# Side-chain swaps in a minibinder against a putative phage metallopeptidase

The target is a putative phage metallopeptidase domain-containing protein from the Patescibacteria group.

Target sequence: MQKYIKNHKRGRGIVWEVAPDVKKRLSHLVTSLDISWVKPTRVFCLRSFNAKTHAIARIWGLGKIWQGVLQVEAAYIVEVISEKYDKLPEVEKDKVILHEITHIPRNFSGALAPHIRRGPRNFHRKLEVLVAQYFRSLK

Starting binder sequence: DEEELLKRAIRAIKVLEKKVKNKEKFEKYSKKQLKKAEKRAEKPESDIALLQFLLTLSNEFGIKDFFEVKEY

The predicted pose of the binder on its target:
């Protein structure tokens, strides 16, 4: 039966759903790695279908304009792309979510940390440290 | 909590409407999406229903001013 494939590739565009599994994974990673600047209650997790992207996941930062207009605090949305993410092994899902967490700046402002490709403090080194730390914590 | 979602959604619609070229299409689509968001808010989390609503509207009308995004 090709129902899921046809439904995901049909329709008028992207569809988002709440992703409780992603929320549980993110919360576990934040706690296990003692990522104190991330407020798990302000990181919302969605799953998308029919996204026209080759990405596995995306992170959205709620900008200051929305914070002011809506009178809400800073927030982030971690979105997994169902067609790419759902089939991954558990370890790879951890790596994807850790990657998204590293885009959340320490001031938790609703902005996204830039991807620094070169230099001694590049993004990949930060990710490697966090990933290594996580796997050491598993024992 | 549902009342606060509606208040915030109405504020968002007023702000977004000023940025949209086709106001009639926007009004029709936003009313449809608001009904969906209210239905989602009857479940556990009204804040995620609001954010999902904002993402849906921003994506449909190409409004990029209010979210930053990075793809992996």
């Amino acid at each position: 039966m090709q129902k899921y494939i046809k439904n995901h590739k049909r329709g008028r565009g992207i569809v988002w759903e709440v992703a409780p599994d992603v929320k549980k994974r993110l919360s576990h990673l934040v706690t296990s790695l003692d990522i104190s600047w991330v407020k798990p209650t302000r990181v919302f997790c969605l799953r998308s279908f029919n996204a026209k992207t080759h990405a596995i996941a995306r992170i959205w930062g709620l900008g200051k304009i929305w914070q002011g207009v809506l009178q809400v605090e800073a927030a982030y949305i971690v979105e997994v792309i169902s067609e790419k993410y759902d089939k991954l092994p558990e370890v790879e899902k951890d790596k994807v979510i850790l990657h998204e967490i590293t885009h959340i700046p320490r001031n938790f402002s609703g902005a996204l940390a830039p991807h620094i490709r070169r230099g001694p403090r590049n993004f990949h080194r930060k990710l490697e440290v966090l990933v290594a730390q996580y796997f050491r914590s598993l024992k | 909590d549902e009342e606060e979602l509606l208040k915030r959604a109405i504020r968002a619609i007023k702000v977004l409407e000023k940025k949209v070229k086709n106001k009639e299409k926007f009004e029709k689509y936003s009313k449809k999406q608001l009904k969906k968001a209210e239905k989602r808010a009857e479940k556990p989390e009204s804040d995620i229903a609001l954010l999902q609503f904002l993402l849906t509207l921003s994506n449909e009308f190409g409004i990029k001013d209010f979210f930053e995004v990075k793809e992996y």

All structures and binding effects here are computed predictions, and experiments might show something different.

## Variant 1: Pro44 to Tyr

Swapping Pro44 to Tyr probably makes a far worse binder than the starting design, which is the first parent. Pro44 sits in binder helix 2 without a steady hold on the target, and the variant cannot be placed on the target with confidence. The contacts therefore do not explain the loss, and the swap is dropped.

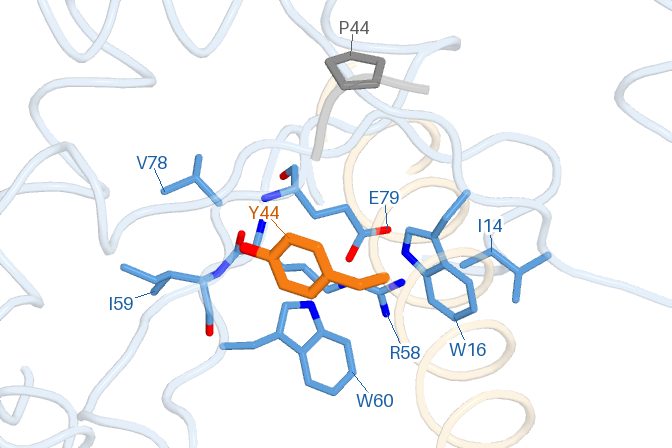
Pro44 to Tyr, laid onto the parent's pose, with the old side chain gray, the new one orange and target residues including Trp16, Arg58 and Trp60 blue. Throughout, dashed lines are the polar contacts of just the one model drawn; only those that persist from model to model count as bonds in the text.

## Variant 2: Leu55 to Trp

Versus the parent, the Leu55 to Trp variant is predicted to bind worse. In helix 3, leucine nestles against target Trp16, Trp60 and Ile77. Tryptophan also reaches target Leu46 and Glu79, but binder Arg8 and Gln52 lose their hydrogen bonds to the target backbone. The bulky ring may push the binder slightly out of position, and Leu55 stays.

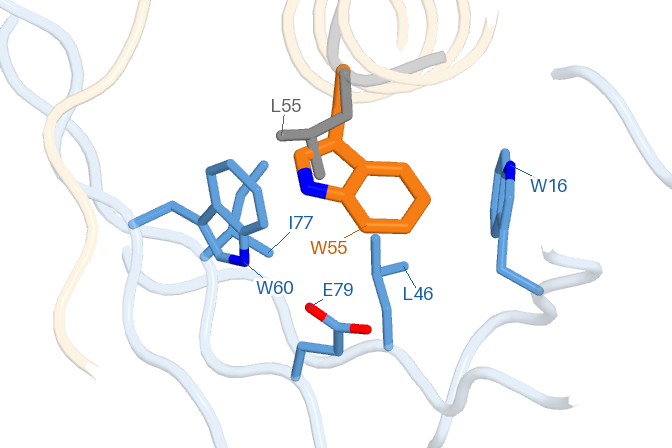
Leu55 to Trp among target Trp16, Leu46, Trp60, Ile77 and Glu79.

## Variant 3: Ala12 to Ile

Given the Ala12 to Ile swap, the binder will likely hold the target about as well as before. This helix 1 position trades contact with target Trp66 for target Leu70, while binder Gln52 picks up target Leu46. One hydrophobic contact seems to stand in for another, and the parent is unchanged.

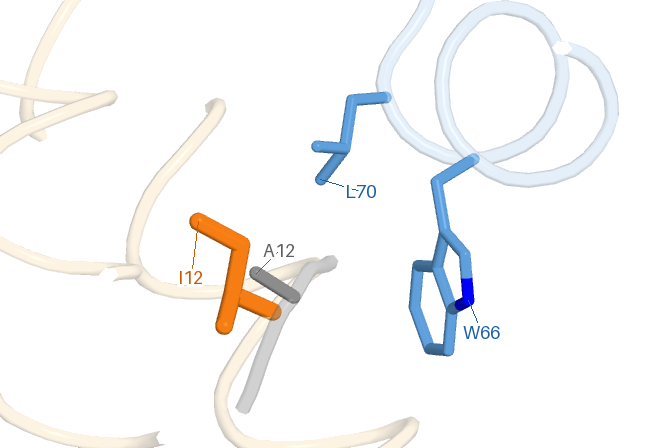
Ala12 to Ile beside target Trp66 and Leu70.

## Variant 4: Phe67 to Tyr

If you swap Phe67 to Tyr, predicted binding goes down. From the binder's strand, phenylalanine lies against target Trp60, Leu62, Trp66 and Ile77, and tyrosine loses the Ile77 contact. Its hydroxyl is probably a poor match for such nonpolar surroundings. Phe67 is retained.

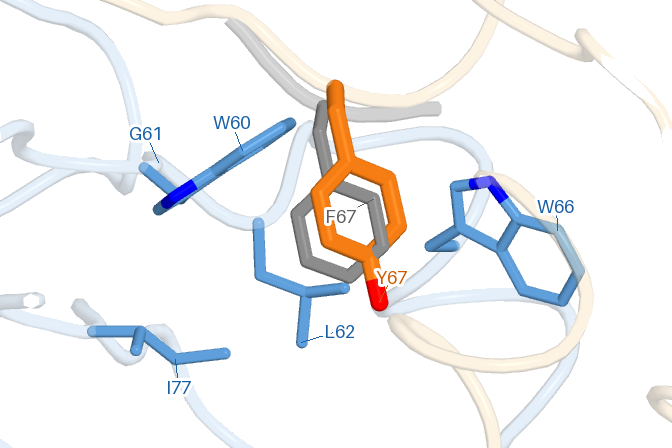
Phe67 to Tyr with target Trp60, Leu62, Trp66 and Ile77.

## Variant 5: Asn59 to Thr

Relative to the parent, Asn59 to Thr weakens the modelled association. Asparagine in helix 3 rests on target Trp16, whereas threonine meets target Ile14 and Trp60. Binder Glu60 gains a hydrogen bond to the backbone of target Ile14, and binder Gln52 reaches target Leu46. Leaving Trp16, or placing a beta-branched residue in a helix, may outweigh these gains, and Asn59 stays.

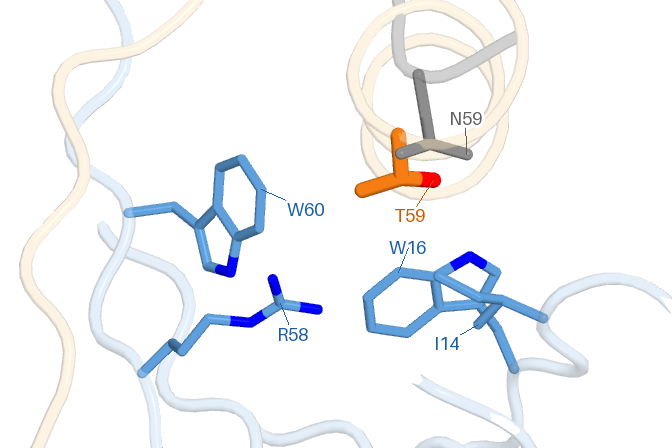
Asn59 to Thr near target Ile14, Trp16, Arg58 and Trp60.

## Variant 6: Leu55 to Lys

Leu55 to Lys probably gives a far worse binder. No reliable bound arrangement emerges, so there are no new contacts to interpret. A plausible cause is the cost of burying a charge where leucine meets target Trp16, Trp60 and Ile77. Together with the tryptophan result, this suggests a site suited to a medium-sized hydrophobic side chain, and the parent keeps its leucine.

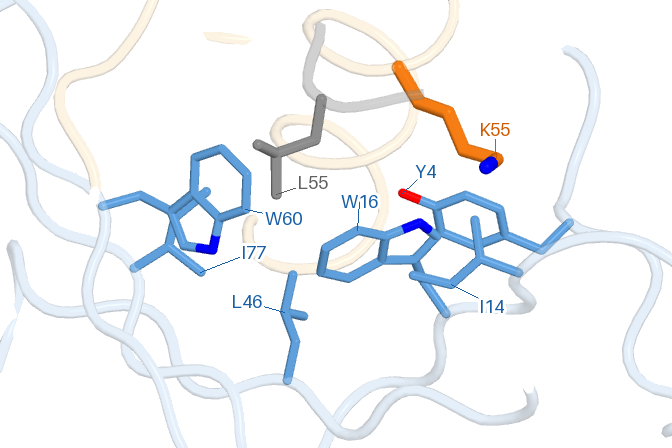
Leu55 to Lys with target Trp16, Leu46, Trp60 and Ile77.

## Variant 7: Phe66 to Ala

Compared with the parent, the Phe66 to Ala variant is expected to bind better. This loop residue keeps its backbone hydrogen bond to target Gly63 and its contact with target Trp66, but gives up target Ile65. Next door, binder Asp65 gains a hydrogen bond to target Trp66, and binder Gln52 now touches target Leu46. Removing the ring may let the loop settle more comfortably. This variant becomes the parent.

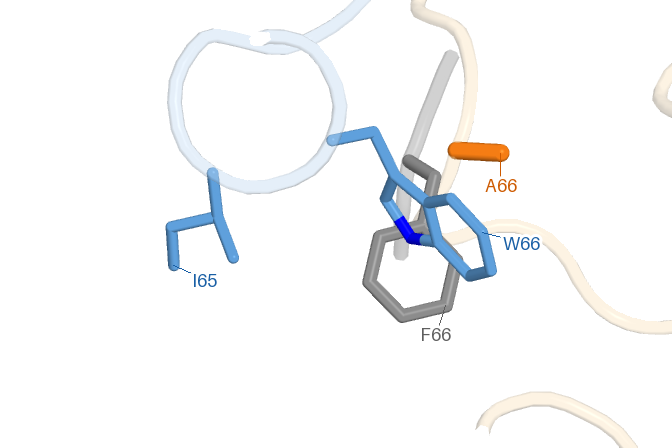
Phe66 to Ala in the binder, beside target Ile65 and Trp66.

## Variant 8: Lys70 to Tyr

If the binder receives Lys70 to Tyr, it will likely bind much as the parent does. Both residues pair their backbone with target Ile59 and lean on target His103 and Leu112. Tyrosine adds target Pro114 without clear benefit, which suggests that backbone pairing matters more at this strand position than extra surface. Lys70 stays.

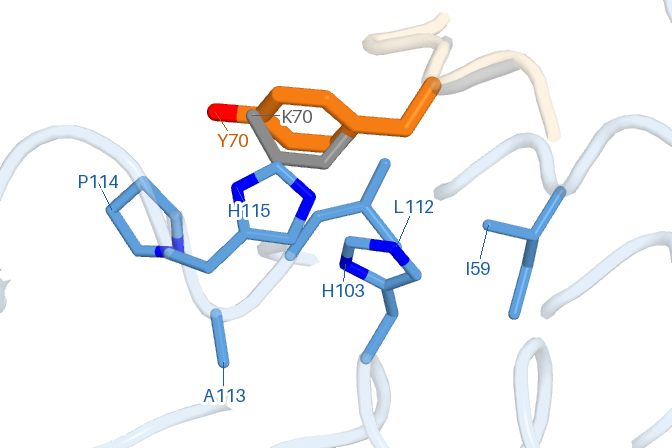
Lys70 to Tyr with target Ile59, His103, Leu112 and Pro114.

## Variant 9: Glu68 to Ile

If you change Glu68 to Ile, computed binding stays about level. Isoleucine preserves the strand's backbone pairing with target Gly61 and its packing against target Leu112, but loses glutamate's hydrogen bond to the Leu112 backbone. That bond appears dispensable. The swap is not carried forward.

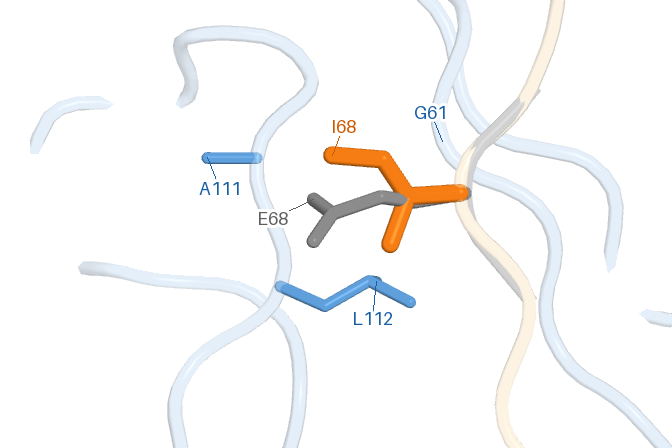
Glu68 to Ile next to target Gly61, Ala111 and Leu112.

## Variant 10: Asp65 to Met

Relative to the parent, Asp65 to Met greatly weakens the predicted association. The loop aspartate hydrogen-bonds to target Trp66, which methionine only grazes. This is the bond that appears alongside binder Ala66, and the result suggests it is valuable, although aspartate may also help shape the loop. Asp65 is kept.

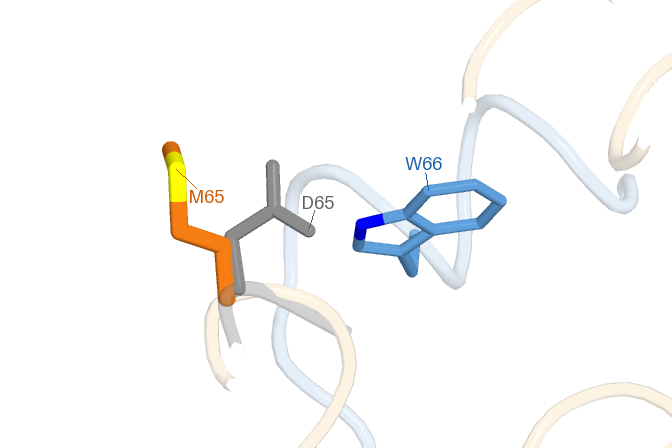
Asp65 to Met beside target Trp66.

## Variant 11: Glu45 to Asp

Glu45 to Asp probably yields a better binder. In the loop between helices 2 and 3, glutamate has no lasting target contact and aspartate merely brushes target Phe44, so contacts explain little. Aspartate often stabilizes turns and helix starts, and it might help position helix 3 here. The new parent carries Asp45 and Ala66.

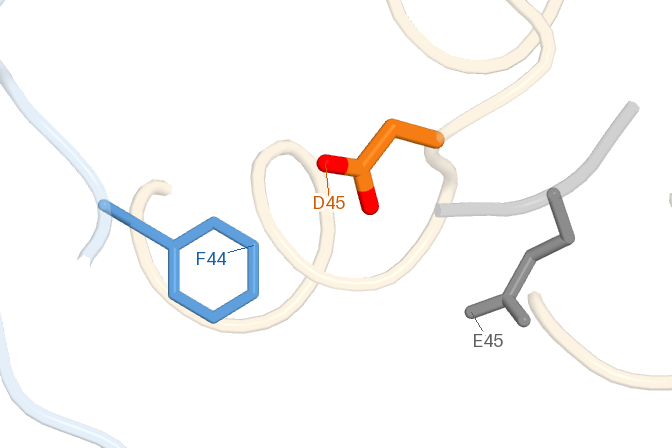
Glu45 to Asp near target Phe44, with the old binder laid onto the new pose.

## Variant 12: Glu68 to Asp

Versus the parent, the Glu68 to Asp variant is modelled to bind about equally well. The shorter acid loses the hydrogen bond to the backbone of target Leu112, yet still touches that residue and pairs with target Gly61. As with isoleucine, the missing bond seems to cost little. The parent stands.

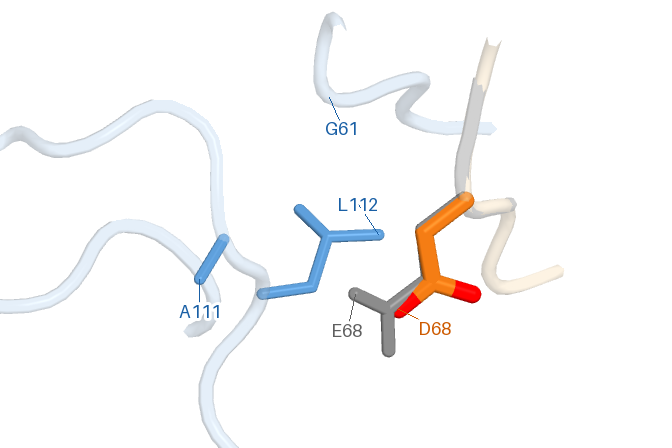
Glu68 to Asp with target Gly61, Ala111 and Leu112.

## Variant 13: Glu68 to Tyr

Given Glu68 to Tyr, the binder will likely bind the target no differently. Tyrosine also forgoes the hydrogen bond to target Leu112, while spreading over target Gly63, Gly110 and Ala111 as well as Leu112. Every residue tried here keeps the backbone bond to target Gly61, which may explain the tolerance. Glu68 remains.

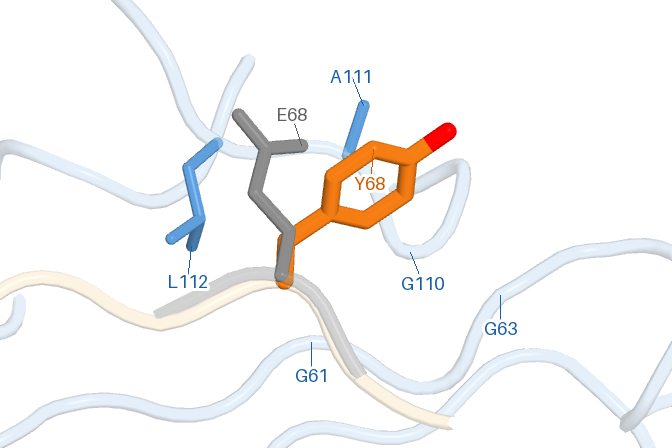
Glu68 to Tyr among target Gly61, Gly63, Gly110, Ala111 and Leu112.

## Variant 14: Leu51 to Gly

If you swap Leu51 to Gly, predicted binding falls sharply. Leucine projects from helix 3 onto target Phe44, Leu62 and Ile77, while glycine hardly reaches Ile77. Binder Arg11 also loses a hydrogen bond to the backbone of target Val69, and binder Leu50 leaves target Leu70. Glycine probably opens a cavity and loosens the helix, and new contacts from binder Arg8 and Ala12 do not compensate. Leu51 stays.

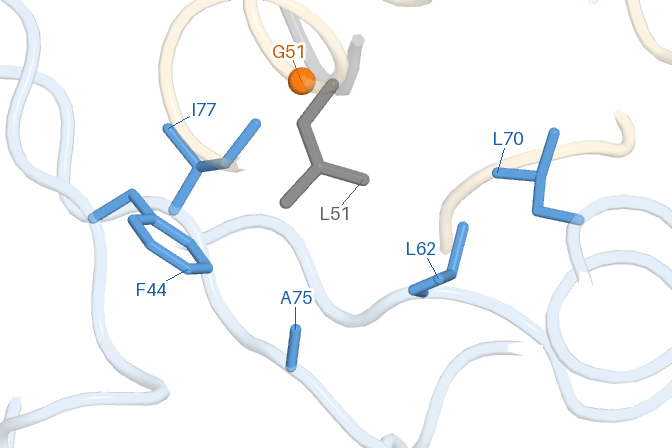
Leu51 to Gly with target Phe44, Leu62, Leu70 and Ile77.

## Variant 15: Asp45 to Ile

Relative to the parent, Asp45 to Ile severely weakens the computed association. Both side chains only skim target Phe44, and binder Arg8 even gains contact with target Val72, so the contacts do not account for the drop. Aspartate outranks both glutamate and isoleucine, consistent with a loop that prefers a short polar residue. It is retained.

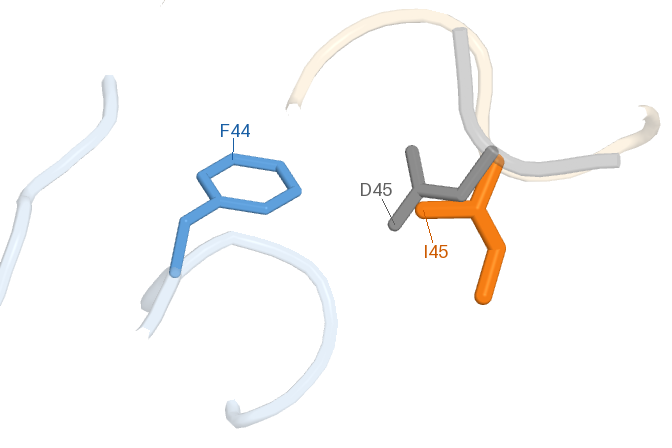
Asp45 to Ile near target Phe44.

## Variant 16: Phe67 to Glu

Phe67 to Glu probably produces a far worse binder. In the parent, the ring covers target Trp60, Gly61, Leu62 and Ile77, whereas glutamate makes only a glancing contact with target Leu112. Binder Gln52 lets go of target Trp16 and binder Arg11 of target Val69, although binder Leu55 and Asn59 gain contacts. As with tyrosine, added polarity seems to suit this patch poorly, and a full charge much more so. The swap is dropped.

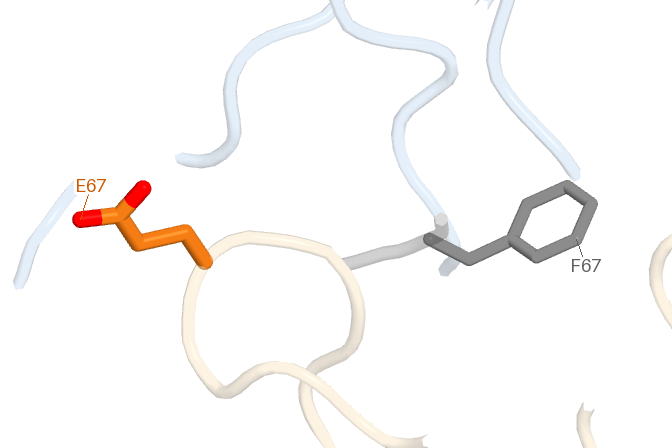
Phe67 to Glu, with the old binder laid onto the new pose and no target residue close enough to draw.

## Variant 17: Pro44 to Tyr

Versus the current parent, the Pro44 to Tyr variant is predicted to bind better. Proline makes no consistent target contact, while tyrosine lays its ring on the hydrophobic target Val18, and binder Arg8 gains target Val72.

The same swap ranks far worse in the starting design, which lacks Asp45 and Ala66. Neighbouring Asp45 might support the local backbone once proline is gone, but no variant separates its role in this reversal from that of Ala66. Tyr44 is carried forward.

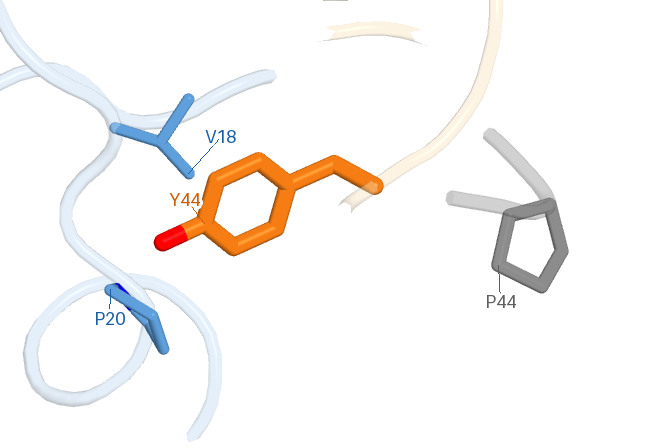
Pro44 to Tyr beside target Val18 and Pro20, with the old binder laid onto the new pose.

## The final design

The best design combines Phe66 to Ala, Glu45 to Asp and Pro44 to Tyr. It is predicted to bind far better than the start, with a confidently modelled interface.

Final binder sequence: DEEELLKRAIRAIKVLEKKVKNKEKFEKYSKKQLKKAEKRAEKYDSDIALLQFLLTLSNEFGIKDAFEVKEY

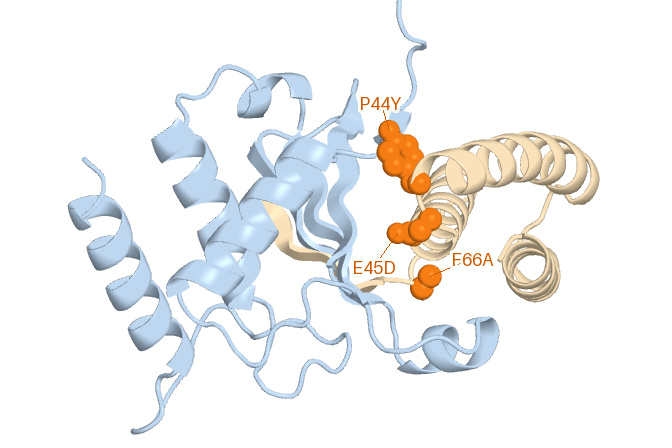
The whole final complex, with the target pale blue, the binder pale orange and the side chains that differ from the start as orange spheres.

## What this target wants from a binder

The predictions favor well-fitted nonpolar side chains on the target patch formed by Trp16, Phe44, Trp60, Leu62 and Ile77. Binder Leu51, Leu55 and Phe67 carry this part of the interface. Changes to avoid are removing the side chain at 51, adding bulk or charge at 55, and adding a hydroxyl or charge at 67. At nearby binder position 59, asparagine is preferred to threonine.

The binder's strand pairs with the target backbone through binder positions 68, 70 and 72. The side chains tried at 68 and 70 make little predicted difference, even when they touch more of the target. The final model also has salt bridges from binder Asp47 to target Arg42 and from binder Glu71 to target Arg58, though no variant tests them.

In the binder's loops, the predictions favor aspartate at 45, aspartate at 65 to hydrogen-bond with target Trp66, and a small residue at 66. Larger hydrophobic side chains fare worse at each of these positions. Tyrosine at binder position 44, reaching target Val18, is favored with Asp45 and Ala66 in place but strongly disfavored in the starting design, so a swap is best judged in the sequence that will carry it.